# Mutational analysis of a nanobody designed against an LprI-domain protein

The target was a lysozyme inhibitor LprI N-terminal domain-containing protein from Methylobacteriaceae, possibly represented by just one domain.

Target sequence: MQTNRLAETEAVLARTDQAWRSEMTRLYGPDGVLRFGYSQEGRGADGTPVRRAYEARRHAVALWRHERRVEA

Starting nanobody (VHH) sequence: EVQLVESGGGLVQPGGSLRLSCAASGFFLDDFDSSWVRQAPGKGLEWIGRIYDSGSTSYNPSLKSLVTISRDNSKNTLYLQMNSLRAEDTATYYCATEGIGPGVISLDYWGQGTTVTVSS

In silico complex, binder last:
Amino acid sequence: MQTNRLAETEAVLARTDQAWRSEMTRLYGPDGVLRFGYSQEGRGADGTPVRRAYEARRHAVALWRHERRVEA
Amino acid sequence: EVQLVESGGGLVQPGGSLRLSCAASGFFLDDFDSSWVRQAPGKGLEWIGRIYDSGSTSYNPSLKSLVTISRDNSKNTLYLQMNSLRAEDTATYYCATEGIGPGVISLDYWGQGTTVTVSS
């Protein structure tokens, strides 16, 4: 089975995005991402589960963007 | 859903200044590069400048002394400050964010635009 680097980064992004959304839902309820997700609240306070999920997601975005540019 | 909404346009006198805003929803603005672009009536698109995910900026050399792009991550909002406005700056101004969809380099998502009219 041939593994595509872009597909690998897409999978990691999907998993980290899901984890971040779960933390936002736990903290702010079912509408947490809709109401607060992309402002300071979604970046989280230092040392919190939201901050860790946000940082993992942001790293996954950076890797995905890199692979998209290489394959474009 | 991904959305970019420009605001702050209007009528301004020559020599004046104006700050445009671009509010992003559905994604973190600082995950991607973003640009301001304008289109004067009957003309093609003119690139104004870009702010990278890092916060570094790059400008159209013809406009560099007149414009400043900034971003407020806590509000997920992009800004364009314009100074010393002239009639030829009359245009619809768009913000756009690269890299959310497929494509080479791109301005993959666009707002609907905000109109600036410079007239005495």

The site was mostly helical and rich in arginine. Target Trp20, Tyr38 and Tyr54 surrounded binder Phe28, while target Arg43, Arg57, Arg58, Arg65 and Arg69 paired with acidic residues in the binder's CDR loops. Numbering is sequential along each chain and follows no antibody scheme.

All structures and outcomes came from computational prediction, and no affinity was measured. Each variant was built on, and compared with, the best binder so far, called the reference.

## 1. Phe27 to Leu

Mutating Phe27 to Leu in CDR1 was predicted to strengthen binding. Both side chains only grazed target Tyr38, so the benefit may have been indirect. Binder Ile100 and Val104 gained packing against target Trp64 as binder Phe32 lost it, and Val104 also reached target Glu10. This variant became the reference.

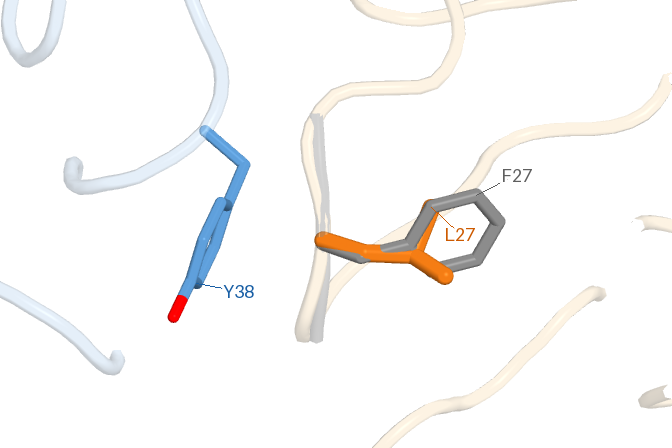
Phe27 to Leu beside target Tyr38, with the old side chain gray, the new one orange and the target blue. These views use one predicted model apiece and draw its polar contacts as dashes; the discussion ignores those that don't recur across predictions.

## 2. Phe28 to Tyr and Ile105 to Pro

Combining Phe28 to Tyr with Ile105 to Pro gave a far poorer predicted binder. Phe28 had nestled among target Trp20, Tyr38, Gly42, Arg43 and Tyr54, whereas Ile105 had only brushed target Trp64. The variant could not be placed reliably, and the two effects could not be separated.

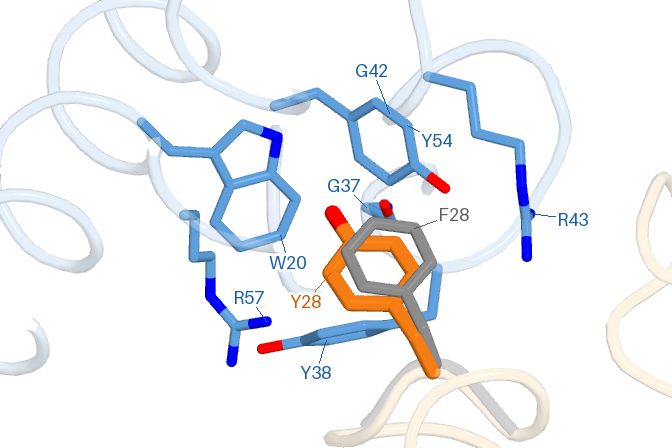
Phe28 to Tyr, overlaid on the earlier pose, among target Trp20, Tyr38, Arg43 and Tyr54.

## 3. Leu27 to Tyr and Glu98 to Leu

With Leu27 to Tyr and Glu98 to Leu, the modelled interaction got much weaker. Position 27 stayed peripheral, but Leu98 made no lasting contact where Glu98 had formed a salt bridge with target Arg65. Other losses included the bridge from binder Asp33 to target Arg69. Reduced charge pairing was a plausible cause, although neither mutation was tested alone.

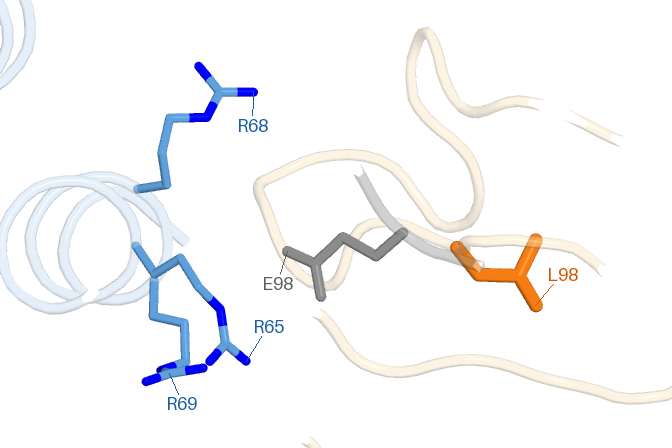
Glu98 to Leu with target Arg65, Arg68 and Arg69.

## 4. Asp30 to Ser

Asp30 to Ser was expected to hurt binding severely. The aspartate had formed salt bridges with target Arg43 and Arg58, and its backbone had hydrogen-bonded to the latter. No dependable binding orientation emerged, probably because a small neutral side chain could not hold the two arginines.

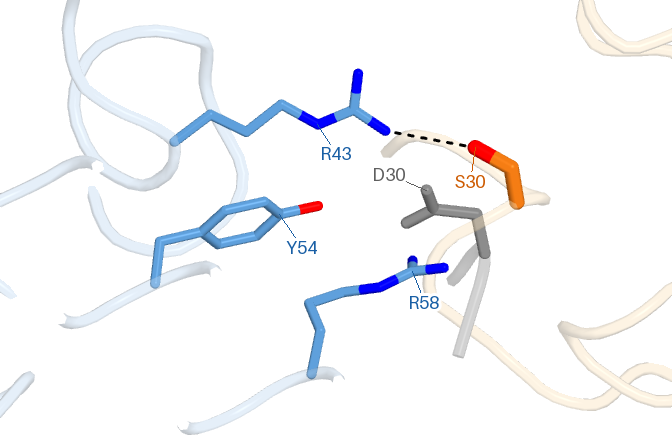
Asp30 to Ser with target Arg43, Tyr54 and Arg58.

## 5. Ile100 to Phe and Asp108 to Arg

The variant carrying Ile100 to Phe and Asp108 to Arg in CDR3 was predicted to bind more tightly. Ile100 had packed only against target Trp64, while the larger ring also covered target Leu13 and Val61. Asp108 had lacked a stable contact, and Arg108 lay near the like-charged target Arg68, which gained hydrogen bonds to the backbone of binder Gly99 and Gly103. Broader hydrophobic packing may have contributed, but the credit could not be divided. Both mutations entered the reference.

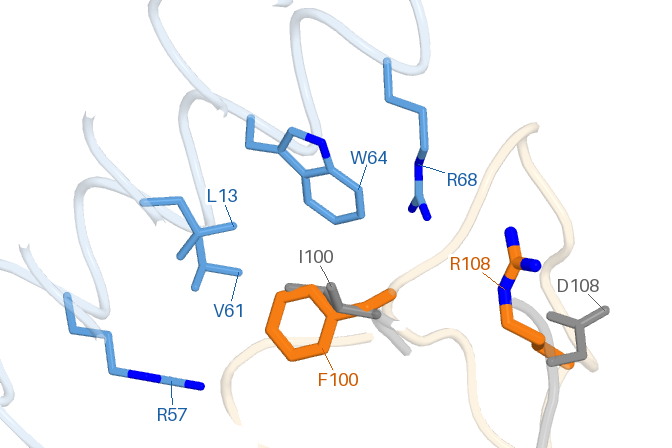
Ile100 to Phe and Asp108 to Arg with target Leu13, Val61, Trp64 and Arg68.

## 6. Phe28 to Trp

Phe28 to Trp was predicted to weaken binding greatly. The indole picked up target Ser39 but lost the phenyl ring's contacts with target Trp20 and Arg57, suggesting that it was too bulky to sit in the same way.

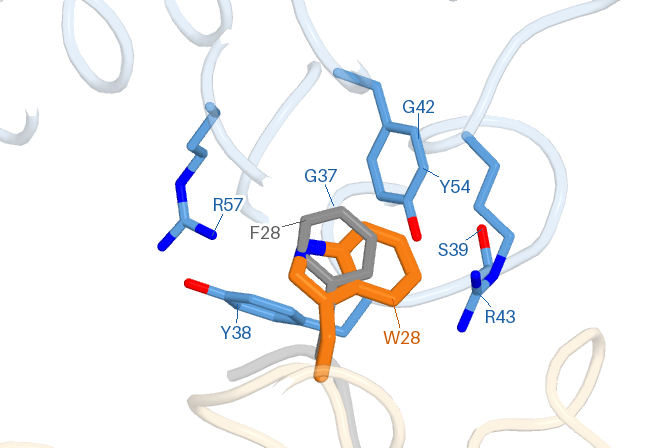
Phe28 to Trp with target Tyr38, Ser39, Arg43, Tyr54 and Arg57.

## 7. Phe28 to Tyr

On its own, Phe28 to Tyr produced a poorer predicted binder. Tyrosine hydrogen-bonded to the backbone of target Gly42 but gave up packing against target Gly37, Gly42 and Arg57. The polar bond apparently did not repay the cost of accommodating a hydroxyl.

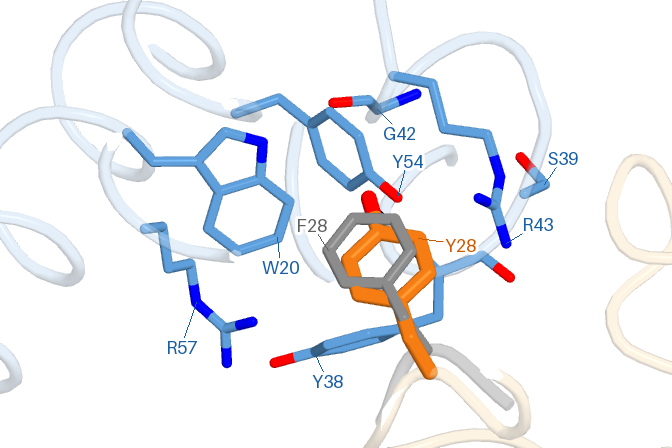
Phe28 to Tyr with target Trp20, Tyr38, Gly42, Tyr54 and Arg57.

## 8. Gly103 to Asp

The modelled interaction got weaker with Gly103 to Asp. The backbone hydrogen bond to target Arg68 survived, but the new carboxylate formed no salt bridge, and binder Phe32 lost its packing against target Trp64. The loop may have benefited from glycine's flexibility.

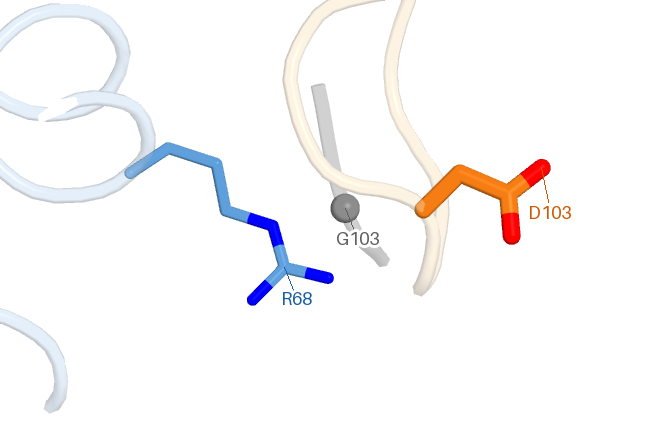
Gly103 to Asp beside target Arg68.

## 9. Asp31 to Glu

Asp31 to Glu in CDR1 was expected to help binding. Glutamate kept the salt bridges to target Arg57 and Arg58 and the contact with target Val61, and added packing against Arg58. Its extra methylene probably improved the fit, although binder Phe28 no longer packed against target Gly42, nor binder Val104 against target Arg68. The mutation was carried into the reference.

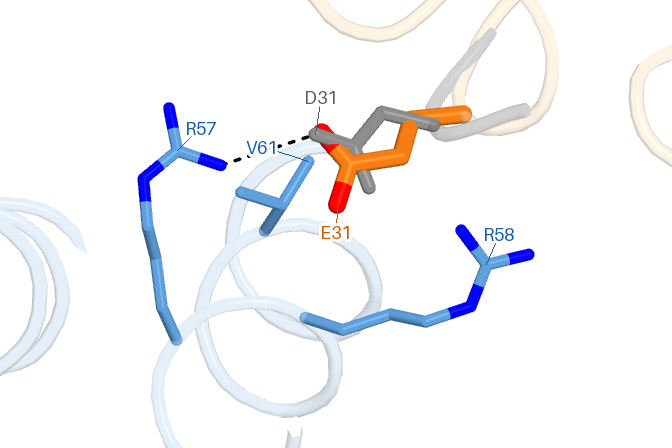
Asp31 to Glu with target Arg57, Arg58 and Val61.

## 10. Asp30 to Glu

The Asp30 to Glu variant was predicted to bind far more weakly. Glu30 retained the bridge to target Arg43 and gained a hydrogen bond to target Tyr54, but binder positions 30 and 31 both lost their salt bridges to target Arg58. Here the extra length seemed to disrupt a shared charge network.

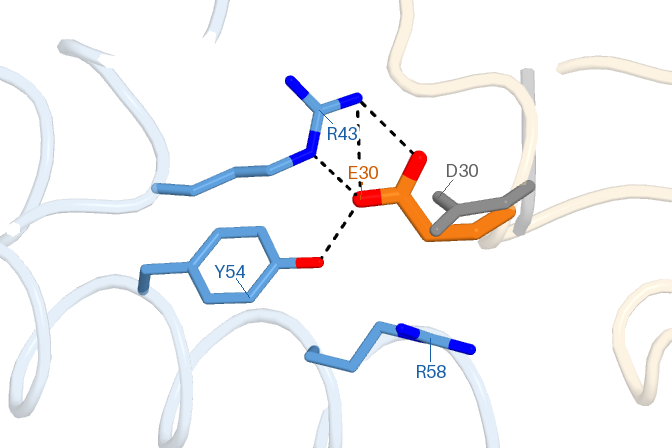
Asp30 to Glu with target Arg43, Tyr54 and Arg58.

## 11. Arg108 to Lys

Arg108 to Lys made the modelled interaction much weaker. Arginine had sat near target Arg68, whereas lysine found no consistent partner, and binder Val104 lost its packing against target Ala72. These changes did not explain so large an effect.

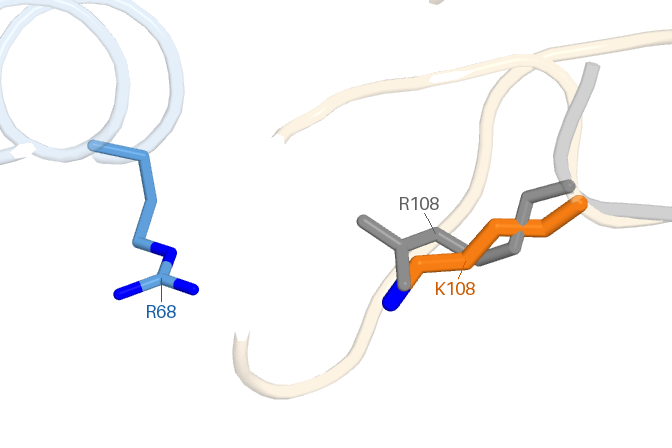
Arg108 to Lys with target Arg68.

## 12. Asp30 to Arg

Changing Asp30 to Arg gave a far poorer predicted binder, for which no reliable complex was obtained. A long, positive side chain replaced the acid that had bridged target Arg43 and Arg58, probably turning attraction into repulsion.

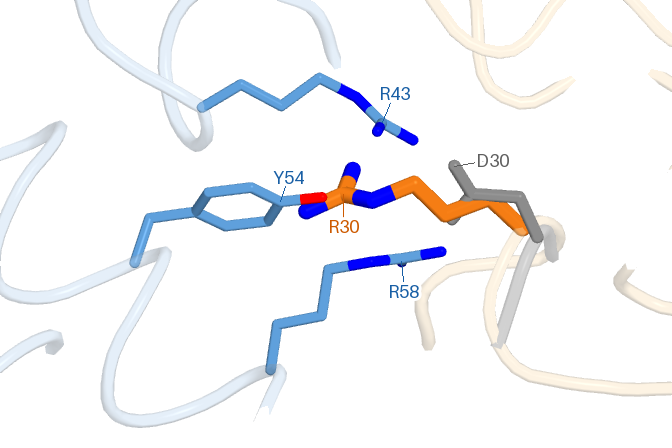
Asp30 to Arg, overlaid on the earlier pose, with target Arg43, Tyr54 and Arg58.

## 13. Arg108 to Thr

Arg108 to Thr was predicted to weaken binding. Threonine removed the like charge near target Arg68 but made no persistent contact itself. Among several shifts elsewhere, binder Ser74 lost its backbone hydrogen bond with target Gln40, and binder Asn76 its packing against target Tyr38. The advantage of arginine may therefore have been indirect.

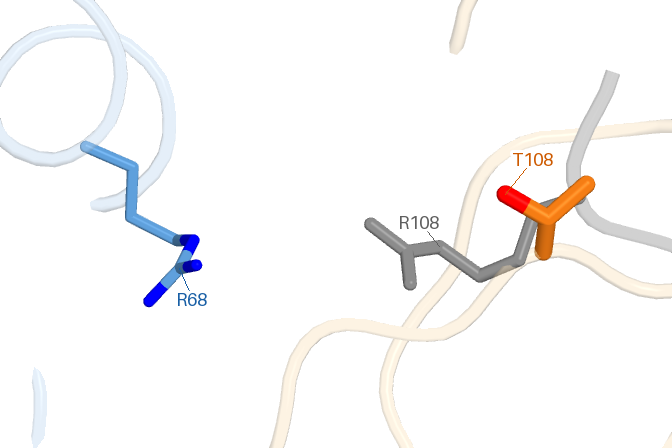
Arg108 to Thr with target Arg68.

## 14. Val104 to Asp

Val104 to Asp left predicted binding essentially unchanged. Valine had rested against target Arg69 and Ala72, which aspartate only skimmed, forming no salt bridge. That packing appeared dispensable, but the reference kept valine.

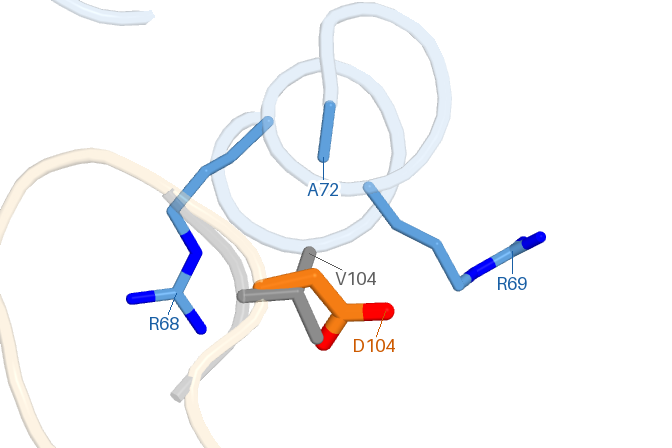
Val104 to Asp with target Arg68, Arg69 and Ala72.

## 15. Asp30 to Asn and Phe100 to Met

Together, Asp30 to Asn and Phe100 to Met were expected to hurt binding greatly. Neutral Asn30 traded salt bridges with target Arg43 and Arg58 for a hydrogen bond to target Tyr54, and binder Glu31 also lost its bridge to Arg58. Met100 still covered target Leu13, Val61 and Trp64. The contacts pointed toward position 30, though neither mutation was isolated.

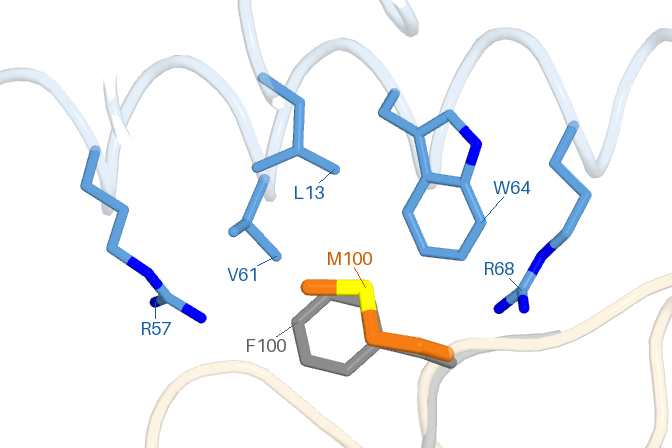
Phe100 to Met with target Leu13, Val61 and Trp64.

## 16. Asp30 to Glu and Pro102 to Asp

With Asp30 to Glu and Pro102 to Asp, the nanobody was predicted to bind much more weakly. As in variant 10, both salt bridges to target Arg58 disappeared. Asp102, like the proline, hardly reached target Arg68 and offered no evident compensation.

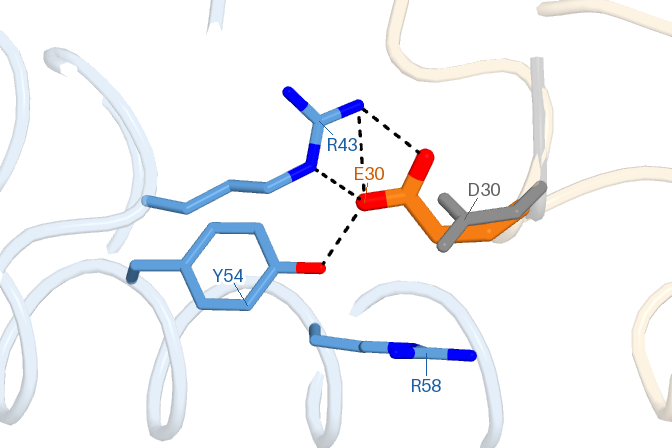
Asp30 to Glu with target Arg43, Tyr54 and Arg58.

## 17. Glu98 to Asp

Glu98 to Asp was predicted to weaken binding sharply. Glutamate had bridged target Arg65 and Arg68 and packed against the former. Aspartate kept only the Arg68 bridge, probably for lack of reach. Binder Gly101 also lost its backbone hydrogen bond to that arginine.

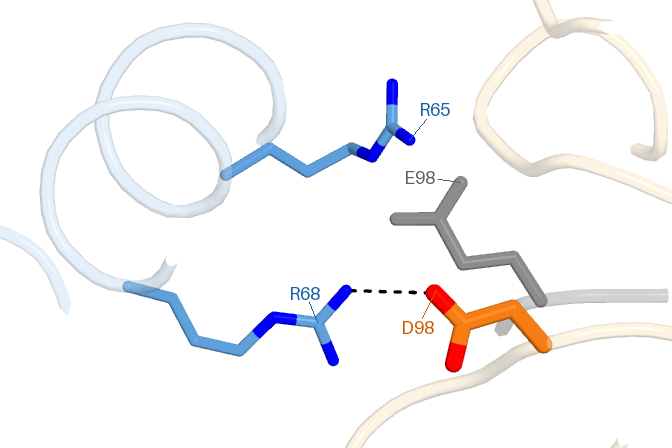
Glu98 to Asp with target Arg65 and Arg68.

## 18. Phe28 to Arg

Phe28 to Arg yielded a much poorer predicted binder, with no trustworthy placement on the target. The ring had packed among target Trp20, Tyr38, Arg43, Tyr54 and Arg57, a pocket whose two arginines probably disfavored another positive charge.

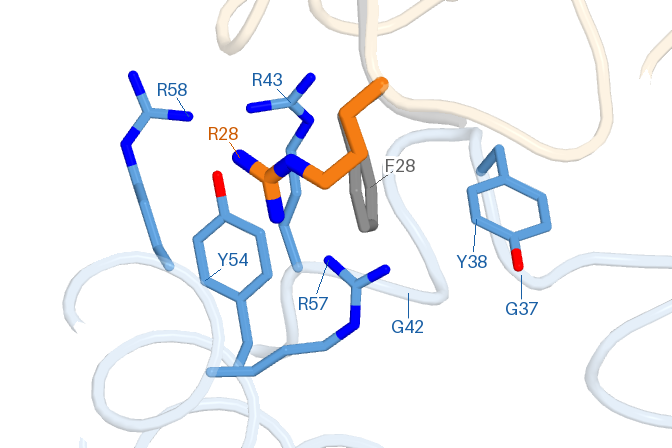
Phe28 to Arg, overlaid on the earlier pose, with target Tyr38, Arg43, Tyr54 and Arg57.

## Final design and target preferences

Variant 9 was the best design and a far better predicted binder than the starting nanobody. It carried Phe27 to Leu, Asp31 to Glu, Ile100 to Phe and Asp108 to Arg, and its interface was modelled with confidence.

Final sequence: EVQLVESGGGLVQPGGSLRLSCAASGLFLDEFDSSWVRQAPGKGLEWIGRIYDSGSTSYNPSLKSLVTISRDNSKNTLYLQMNSLRAEDTATYYCATEGFGPGVISLRYWGQGTTVTVSS

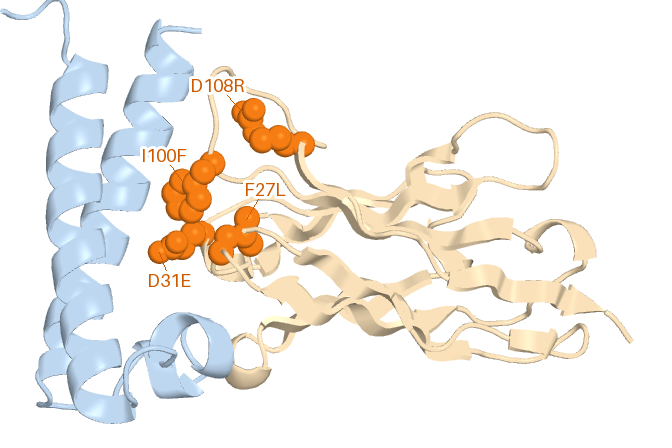
The final complex, with the target pale blue, the binder pale orange and side chains that differ from the start as orange spheres.

The predictions favored acids whose lengths matched the target's arginines: binder Asp30 for target Arg43 and Arg58, binder Glu31 for target Arg57 and Arg58, and binder Glu98 for target Arg65 and Arg68. Aspartate and glutamate were not interchangeable at any of the three. Binder Asp33 and Asp53 also paired with target Arg65 but were never varied.

Two binder rings supplied much of the hydrophobic packing. Phe28 suited the target's aromatic pocket better than any replacement tried, and Phe100, favored jointly with Arg108, covered target Leu13, Val61 and Trp64. The models also preferred leucine to phenylalanine at binder position 27, and arginine to lysine or threonine at 108, for reasons the direct contacts left unclear.

The predictions argued against adding bulk, a hydroxyl or positive charge at binder position 28, against lengthening, neutralizing or reversing the acid at 30, and against shortening the one at 98. New aspartates at 103 and 104 brought no predicted gain, suggesting that this basic surface rewards negative charge where it is positioned to form salt bridges.